# Nanobody substitutions against a Chloroflexota DUF1952 protein

An arginine on a β-strand is the landmark of this site on the target, a DUF1952 domain-containing protein from Chloroflexota. It offers a binder backbone to pair with, a long side chain to lie against and a charged tip. All structures and binding outcomes described here are computed predictions, not measurements.

Target sequence: MFERIVRGIPLWLFREYIEQIGAEGKDDGWLHGEGWRARLTQIEDFEIGSLRVGQVRLEFEGEADSVAGAMAALEPKLMRGGG

Starting nanobody: QVQLQESGGGVVGPGGSLRLACAFSGRTSIGFIVAWFRQTPGEERDFVAAINWPAGATSYGDFVEGRFTITRDNAKNTVNLQMNFLKPEDTADYYCAALSFFGNSNEFDYWGQGTQVTVSS

Modelled complex:
């Protein structure tokens, strides 16, 4: 398992993006894809001065190649999040 | 991988102006927040200014008192700090830092090497 902090995207939209790359939610609180699963946790905003940006902790578990593939599919969606 | 390079530092008299630039390389996008900090020897870093993306909202440290302006130039892949009415107490090493889409901690992800600003009579 490894994790990243992902910024600038609300939790609900982040979940939608993960579902778009092939995951579905289960009763265990994880989104399950082929060979991997991901969990999203809303954490405290990053703050500097008067600026804030939302942060979501992304936890990945699974086969290394499957996780890398999921991240590669997810990353372009996250990069468009401000538009 | 992102690398930040500051430029524009130098020596100027009190009341003078300098324009610092923070140039990004290795990626086409700047982070969600780019900030300037300054540090004098033996002291902790002070927050100077920050700008976010995409809104372009800004924040300044209290000591700035309207004298500095941070701007973002996406075409040149830079963030600039216009410093006016400089005082001797503004003398410091100035660093830029970026907060990216993906991070491993609750801190700025990338830092530049710094550019020296000296304000002397």
């Amino acid at each position: 398992m490894f994790e990243r902090i992902v910024r600038g995207i609300p939790l609900w939209l982040f979940r939608e993006y993960i579902e778009q790359i092939g995951a579905e939610g289960k009763d265990d609180g994880w989104l399950h894809g082929e060979g991997w699963r991901a969990r999203l946790t809303q954490i405290e905003d990053f703050e500097i001065g008067s600026l804030r940006v939302g942060q979501v902790r992304l936890e990945f578990e699974g086969e290394a190649d499957s996780v890398a593939g999921a991240m590669a599919a997810l990353e372009p969606k996250l990069m468009r999040g401000g538009g | 991988q992102v690398q930040l390079q500051e430029s524009g530092g130098g020596v100027v008299g009190p009341g003078g102006s300098l324009r610092l630039a923070c140039a990004f390389s290795g990626r086409t996008s700047i982070g969600f927040i780019v900030a300037w900090f300054r540090q004098t020897p033996g002291e902790e870093r002070d927050f100077v200014a920050a700008i976010n993306w995409p809104a372009g909202a800004t924040s300044y440290g209290d000591f700035v008192e309207g004298r500095f302006t941070i701007t973002r130039d996406n075409a040149k892949n830079t963030v600039n700090l216009q410093m006016n009415f400089l005082k001797p107490e503004d003398t410091a090493d100035y660093y830029c830092a970026a907060l990216s889409f993906f991070g491993n901690s609750n801190e700025f992800d990338y830092w530049g090497q710094g550019t020296q600003v000296t304000v002397s009579s």

Numbering runs sequentially along each chain and follows no antibody scheme. The arginine is target R7. In the starting nanobody, the first working design, CDR3 pairs with the backbone of target I5 and R7 and reaches the helical residues M71, E75, L78 and M79. Framework and CDR residues together cover a second target patch, from F46 to V53. All substitutions are in the binder.

## F101L/G103L/E107V/D109S

With F101L/G103L/E107V/D109S, the binder is predicted to hold the target far more loosely than the working design does. Beforehand, F101 and G103 pair with the backbone of target R7 and I5, D109 forms a salt bridge with R7, and E107 is peripheral. The variant has no reliable pose, so the cause stays open.

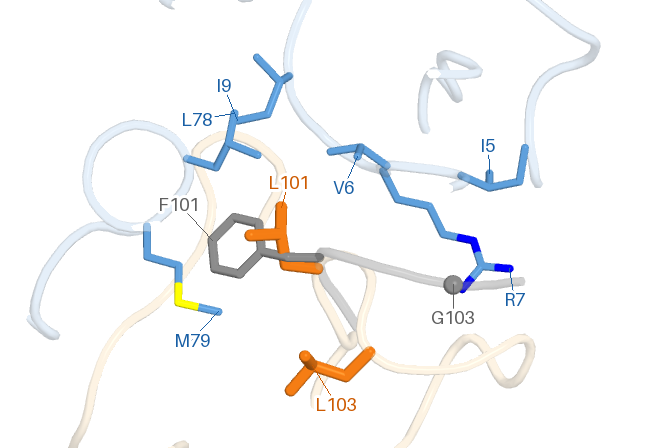
F101L and G103L beside target I5, R7, L78 and M79, with old side chains gray, new ones orange and target residues blue. In every panel, a dashed line is a polar contact in that particular model; the text goes by what most predictions agree on, which may be fewer bonds.

## S59Y/L99N

The binder bearing S59Y/L99N is expected to stick far worse than the working design. S59 in CDR2 hydrogen-bonds to target S50, and L99 in CDR3 rests against target R7 and F46. Tyrosine may crowd the loop and asparagine may suit the aromatic surface poorly, but no dependable pose confirms either idea.

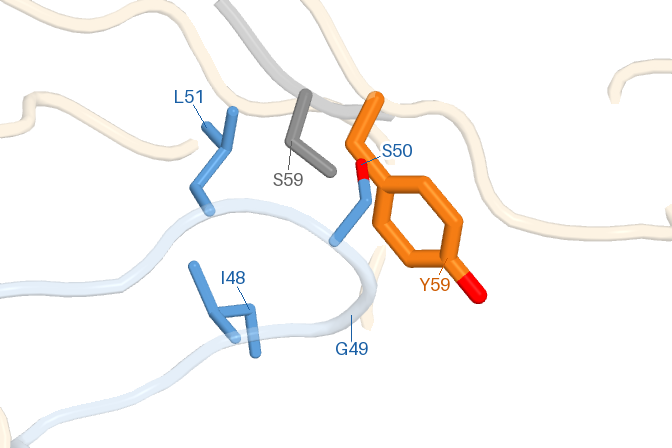
S59Y beside target I48, G49, S50 and L51.

## A50V/T58V/S100Y/G103F

Relative to the working design, A50V/T58V/S100Y/G103F greatly weakens the modelled association. A50 and T58 in CDR2 only graze the target, whereas the S100 and G103 backbones bond to target R7 and I5. Two rings might obstruct that close approach, though the variant cannot be placed with confidence.

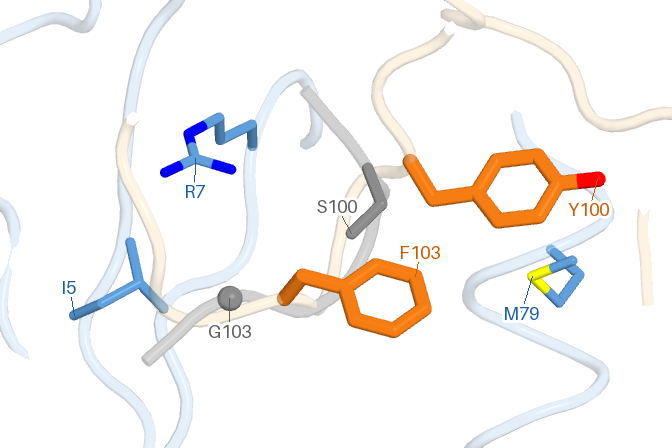
G103F and S100Y near target I5, R7 and M79.

## F32L/I51V/L99H/G103A

The F32L/I51V/L99H/G103A variant is predicted to associate much less readily than the working design. It alters two residues lying against target R7, F32 in CDR1 and L99, along with the strand-pairing G103 and the marginal I51. No trustworthy pose emerges to separate their effects.

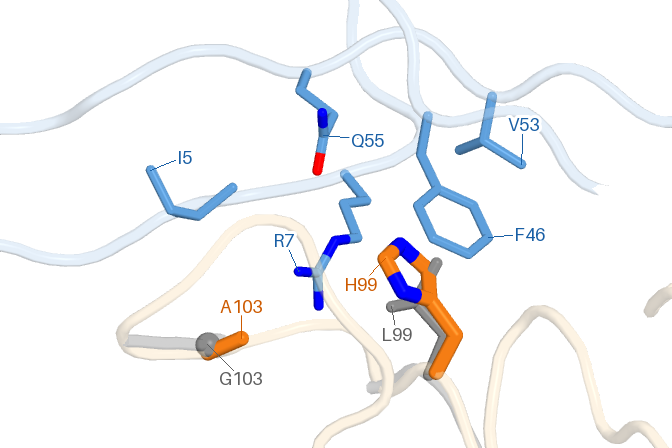
L99H and G103A near target I5, R7 and F46.

## F32Y/F102S

With F32Y/F102S, predicted binding is tighter, and this becomes the working design. Y32 gives up the phenylalanine's contacts with target R7 and G8. Position 102 leaves target V6, M71, E75 and L78, and the serine hydrogen-bonds to target R4 instead.

Elsewhere, binder N52 and W53 gain contacts with target L51 and M79, while the D109 salt bridge disappears. The benefit may come from the interface resettling, and neither substitution can be credited alone.

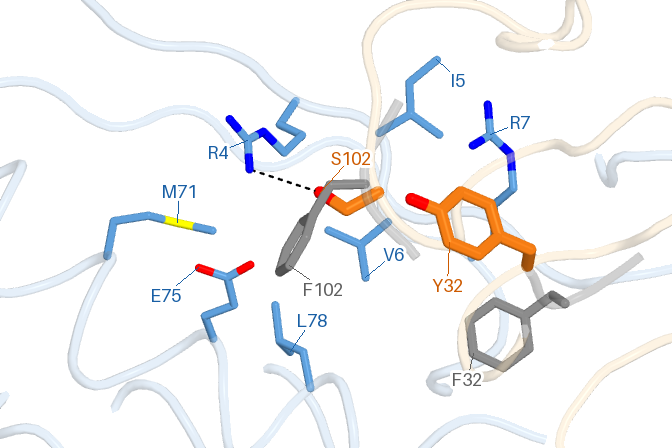
F102S and F32Y with target R4, R7, M71, E75 and L78.

## S100T/F101Y/S102R/F108L

The binder carrying S100T/F101Y/S102R/F108L is computed to stick far worse than the working design. T100 keeps its backbone bond, and Y101 and R102 both gain polar contacts with target E75. However, R102 brings positive charge close to target R4, and L108 loses the phenylalanine's reach to target I48. Those costs plausibly outweigh the new bonds.

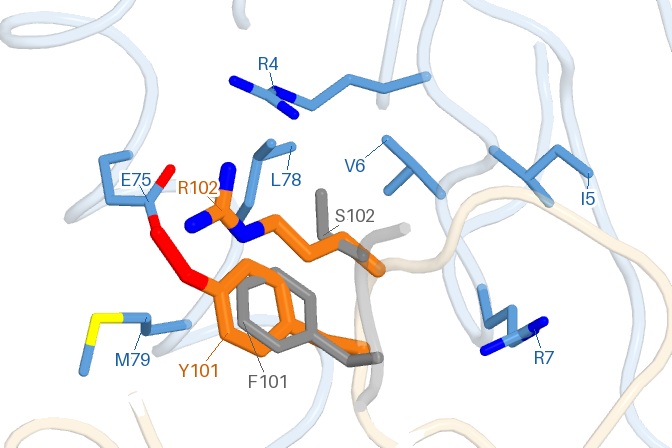
F101Y and S102R with target R4, E75, L78 and M79.

## A50G/W53L/S102G/F108M

Against the working design, A50G/W53L/S102G/F108M sharply weakens the predicted association. L53 loses target M79, G102 loses the bond to target R4, and M108 keeps target F46 but not I48. Position 50 stays marginal. Smaller side chains appear to remove more contact than neighbouring residues recover.

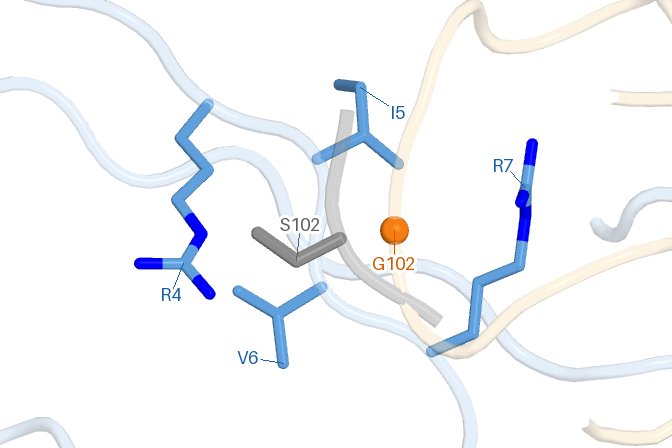
S102G beside target R4, I5, V6 and R7.

## F101N/S102I

The F101N/S102I variant is expected to associate about as readily as the working design, which is retained. N101 keeps the backbone pairing with target R7 but surrenders the ring's contacts with V6, L78 and M79. I102 now covers target R4, M71, E75, L78 and M79. Hydrophobic contact shifts one position along CDR3, apparently an even trade.

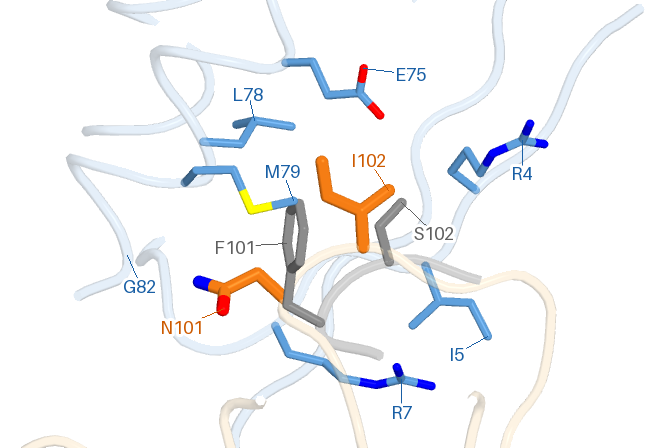
F101N and S102I with target R4, R7, E75, L78 and M79.

## A35M/W53N/S59M/G103I

With A35M/W53N/S59M/G103I, modelled binding is far looser than in the working design. The changes remove the ring touching target M79 and the hydroxyl bonding to target S50, and add bulk near target I48 and I5. Crowding is plausible, but the variant's pose is too uncertain to tell.

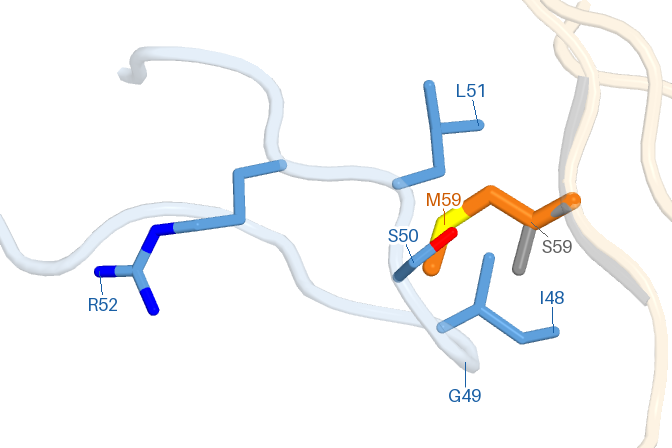
S59M near target I48, S50 and L51, with the variant laid onto the earlier design's pose.

## A55D/S59G/F101N/S102I

The binder bearing A55D/S59G/F101N/S102I is predicted to stick better than the working design and replaces it. N101 lies against target R7, I102 meets target R4, L78 and M79, and D55 only brushes the target's C-terminus. G59 loses the serine's hydrogen bonds, but neighbouring binder Y60 now pairs its backbone with target S50.

Since F101N/S102I alone changes little, A55D/S59G seems to supply the gain in this combination, perhaps because glycine lets the two backbones meet.

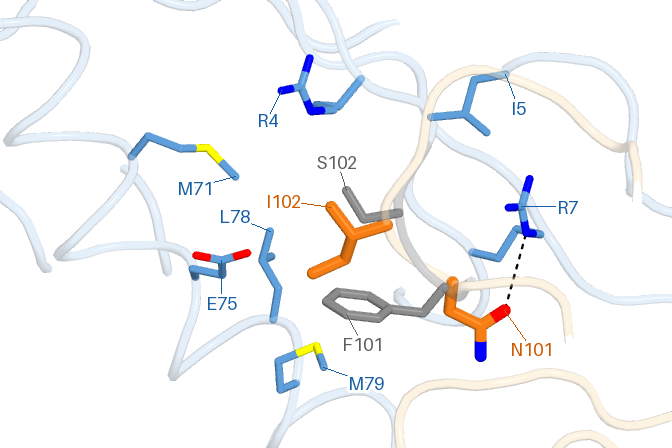
S102I and F101N with target R4, R7, L78 and M79.

## N52S/G103S/N104T/S105T

Relative to the working design, N52S/G103S/N104T/S105T strengthens the computed association, and all four substitutions carry forward. S103 preserves the pairing with target I5 and adds a hydrogen bond to R7, whose backbone also gains a bond from binder N101. T104 leans on target R4 in place of a hydrogen bond, while S52 and T105 ease away from target V53 and R7. The new bonds around R7 may explain the gain, though no substitution is isolated.

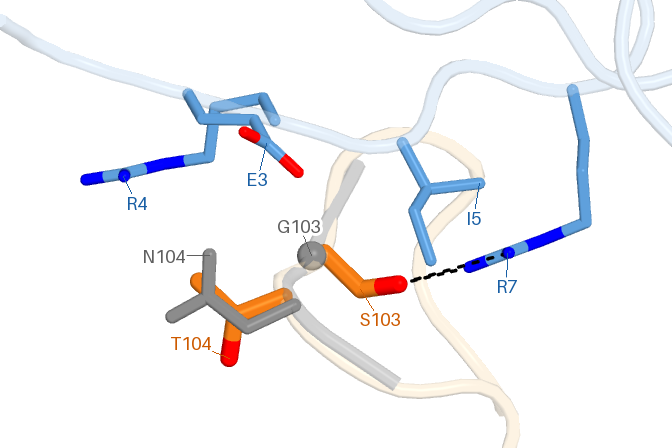
G103S and N104T beside target E3, R4, I5 and R7.

## N101H/I102S/S103A/T104D

The N101H/I102S/S103A/T104D variant is predicted to associate far less readily than the working design. H101 reaches target L78 and M79, but S102 abandons the isoleucine's broad helical contact. A103 no longer pairs with target I5, and D104 scarcely meets target R4 despite their opposite charges. CDR3 seems to lose its seat along the strand.

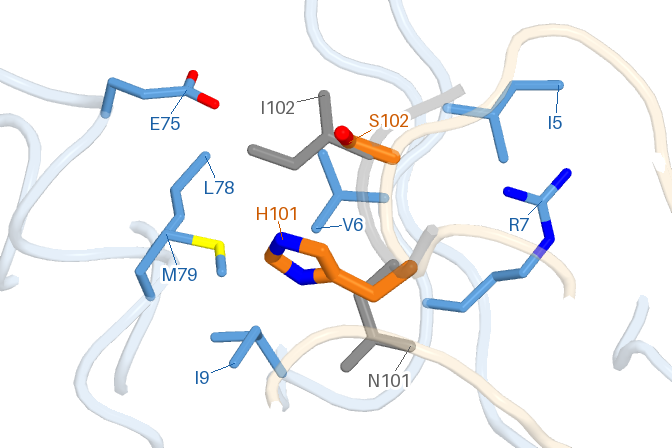
I102S and N101H with target R7, E75, L78 and M79.

## W53Q/P54S/G59F/T105W

With W53Q/P54S/G59F/T105W, binding is expected to be far looser than in the working design. Q53 and S54 lose CDR2's contacts with target R80, G8 and G81. F59 touches target L51 and the W105 backbone bonds to target R7, but binder Y60 loses its bonds to target S50. That loss fits the idea that bulk at position 59 holds the backbones apart.

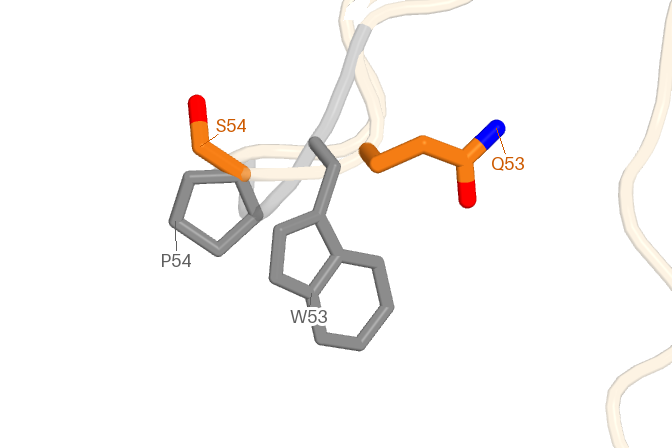
W53Q and P54S, with the old binder laid onto the new pose and no target residue close enough to draw.

## A50Q/N106H

The binder carrying A50Q/N106H is modelled as sticking far worse than the working design. A50 sits at the edge of target I48 and L51, while N106 bonds to target R7 and rests on F46. Either larger replacement could fit poorly, and there is no reliable pose to decide between them.

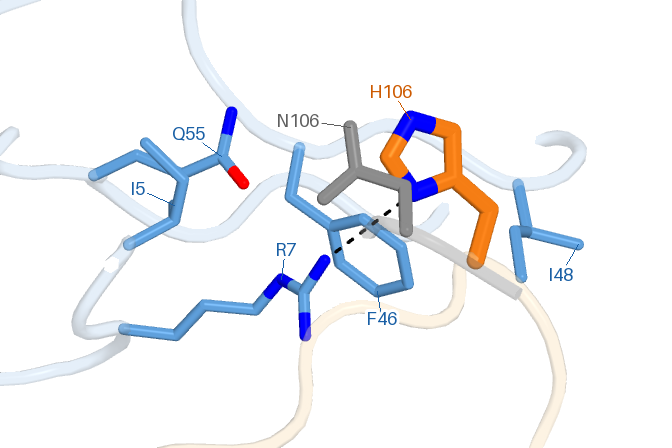
N106H near target R7, F46 and Q55.

## L99Y/F108Y

Compared with the working design, L99Y/F108Y greatly weakens the predicted association. Y99 keeps target F46 but trades R7 for I48. Y108 loses steady contact with both F46 and I48, and binder F37 also loses I48. The added bulk and hydroxyls probably disrupt a closely fitted hydrophobic cluster.

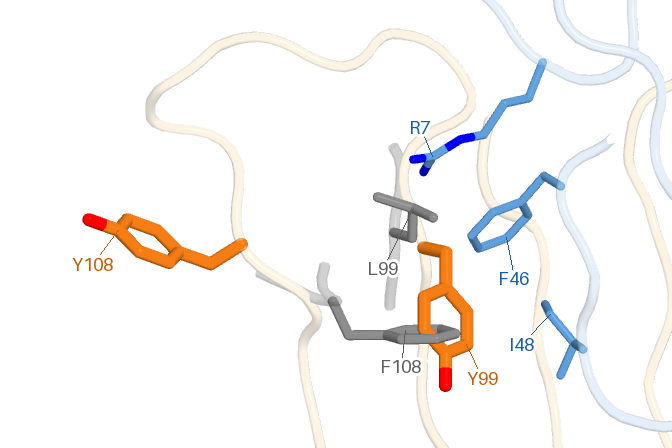
L99Y and F108Y with target R7, F46 and I48.

## R27F/Y32Q

The R27F/Y32Q variant is computed to associate much less readily than the working design. In CDR1, position 27 has no lasting target contact either way, while Q32 loses the tyrosine's contact with target M79. Binder N101 also shifts a hydrogen bond from target R7 to L78. Y32 may help organize this region, but an indirect effect of R27F cannot be excluded.

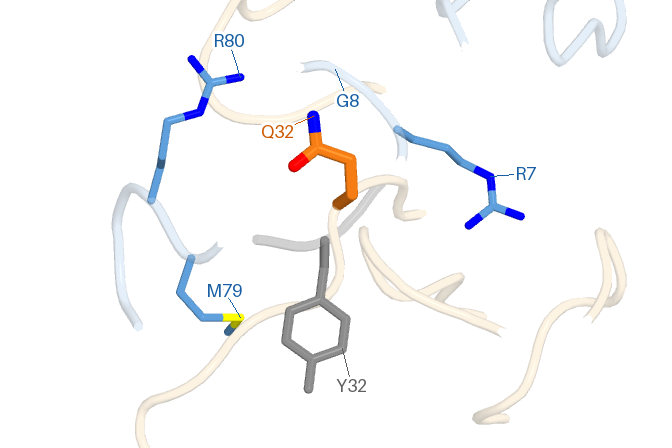
Y32Q near target R7, G8, M79 and R80.

## A57I/N106S

With A57I/N106S, predicted binding is about as before, so the working design stays. I57 in CDR2 gains contact with target L51. S106 remains against target F46 and exchanges the asparagine's bond to R7 for one to Q55. The changes appear either minor or mutually offsetting.

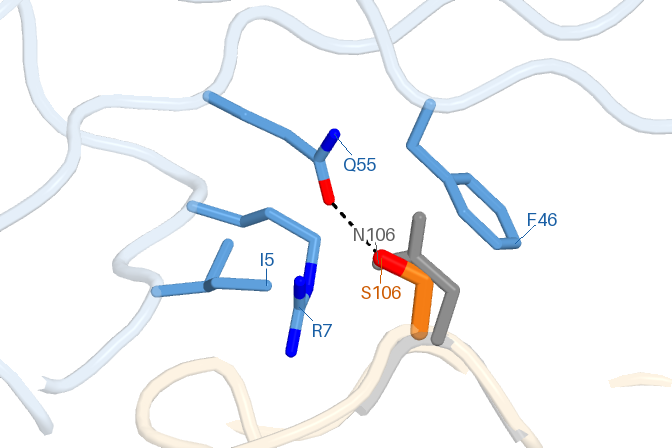
N106S with target R7, F46 and Q55.

## The final design

The best design combines F32Y/F102S, A55D/S59G/F101N/S102I and N52S/G103S/N104T/S105T. It is predicted to bind far better than the start, with a confidently modelled interface.

Final sequence: QVQLQESGGGVVGPGGSLRLACAFSGRTSIGYIVAWFRQTPGEERDFVAAISWPDGATGYGDFVEGRFTITRDNAKNTVNLQMNFLKPEDTADYYCAALSNISTTNEFDYWGQGTQVTVSS

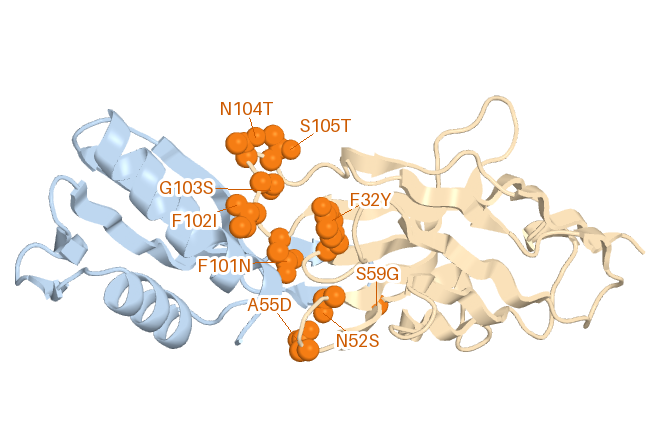
The whole final complex, with the target pale blue, the binder pale orange and side chains that differ from the start as orange spheres.

## What this target wants from a binder

The predictions favor a CDR3 that pairs with the backbone of target R7 and I5 through positions 101 and 103, with compact polar residues (S100, N101, S103 and N106) bonding to R7. A salt bridge to R7 appears dispensable. The target's helical face is best served by a hydrophobic side chain, here binder I102, with binder Y32 against target M79 and binder W53 and P54 near target R80 and G81.

Around target F46 and I48, the predictions favor the binder's nonpolar I33, F37, F47, L99 and F108. Glycine at binder position 59 accompanies backbone pairing between Y60 and target S50.

They disfavor large side chains at binder positions 59 and 103, positive charge beside target R4, more polar replacements for L99, and replacements for F108 that lose target I48. Each warning comes from variants with several substitutions, so it describes a pattern and does not establish any single residue's effect.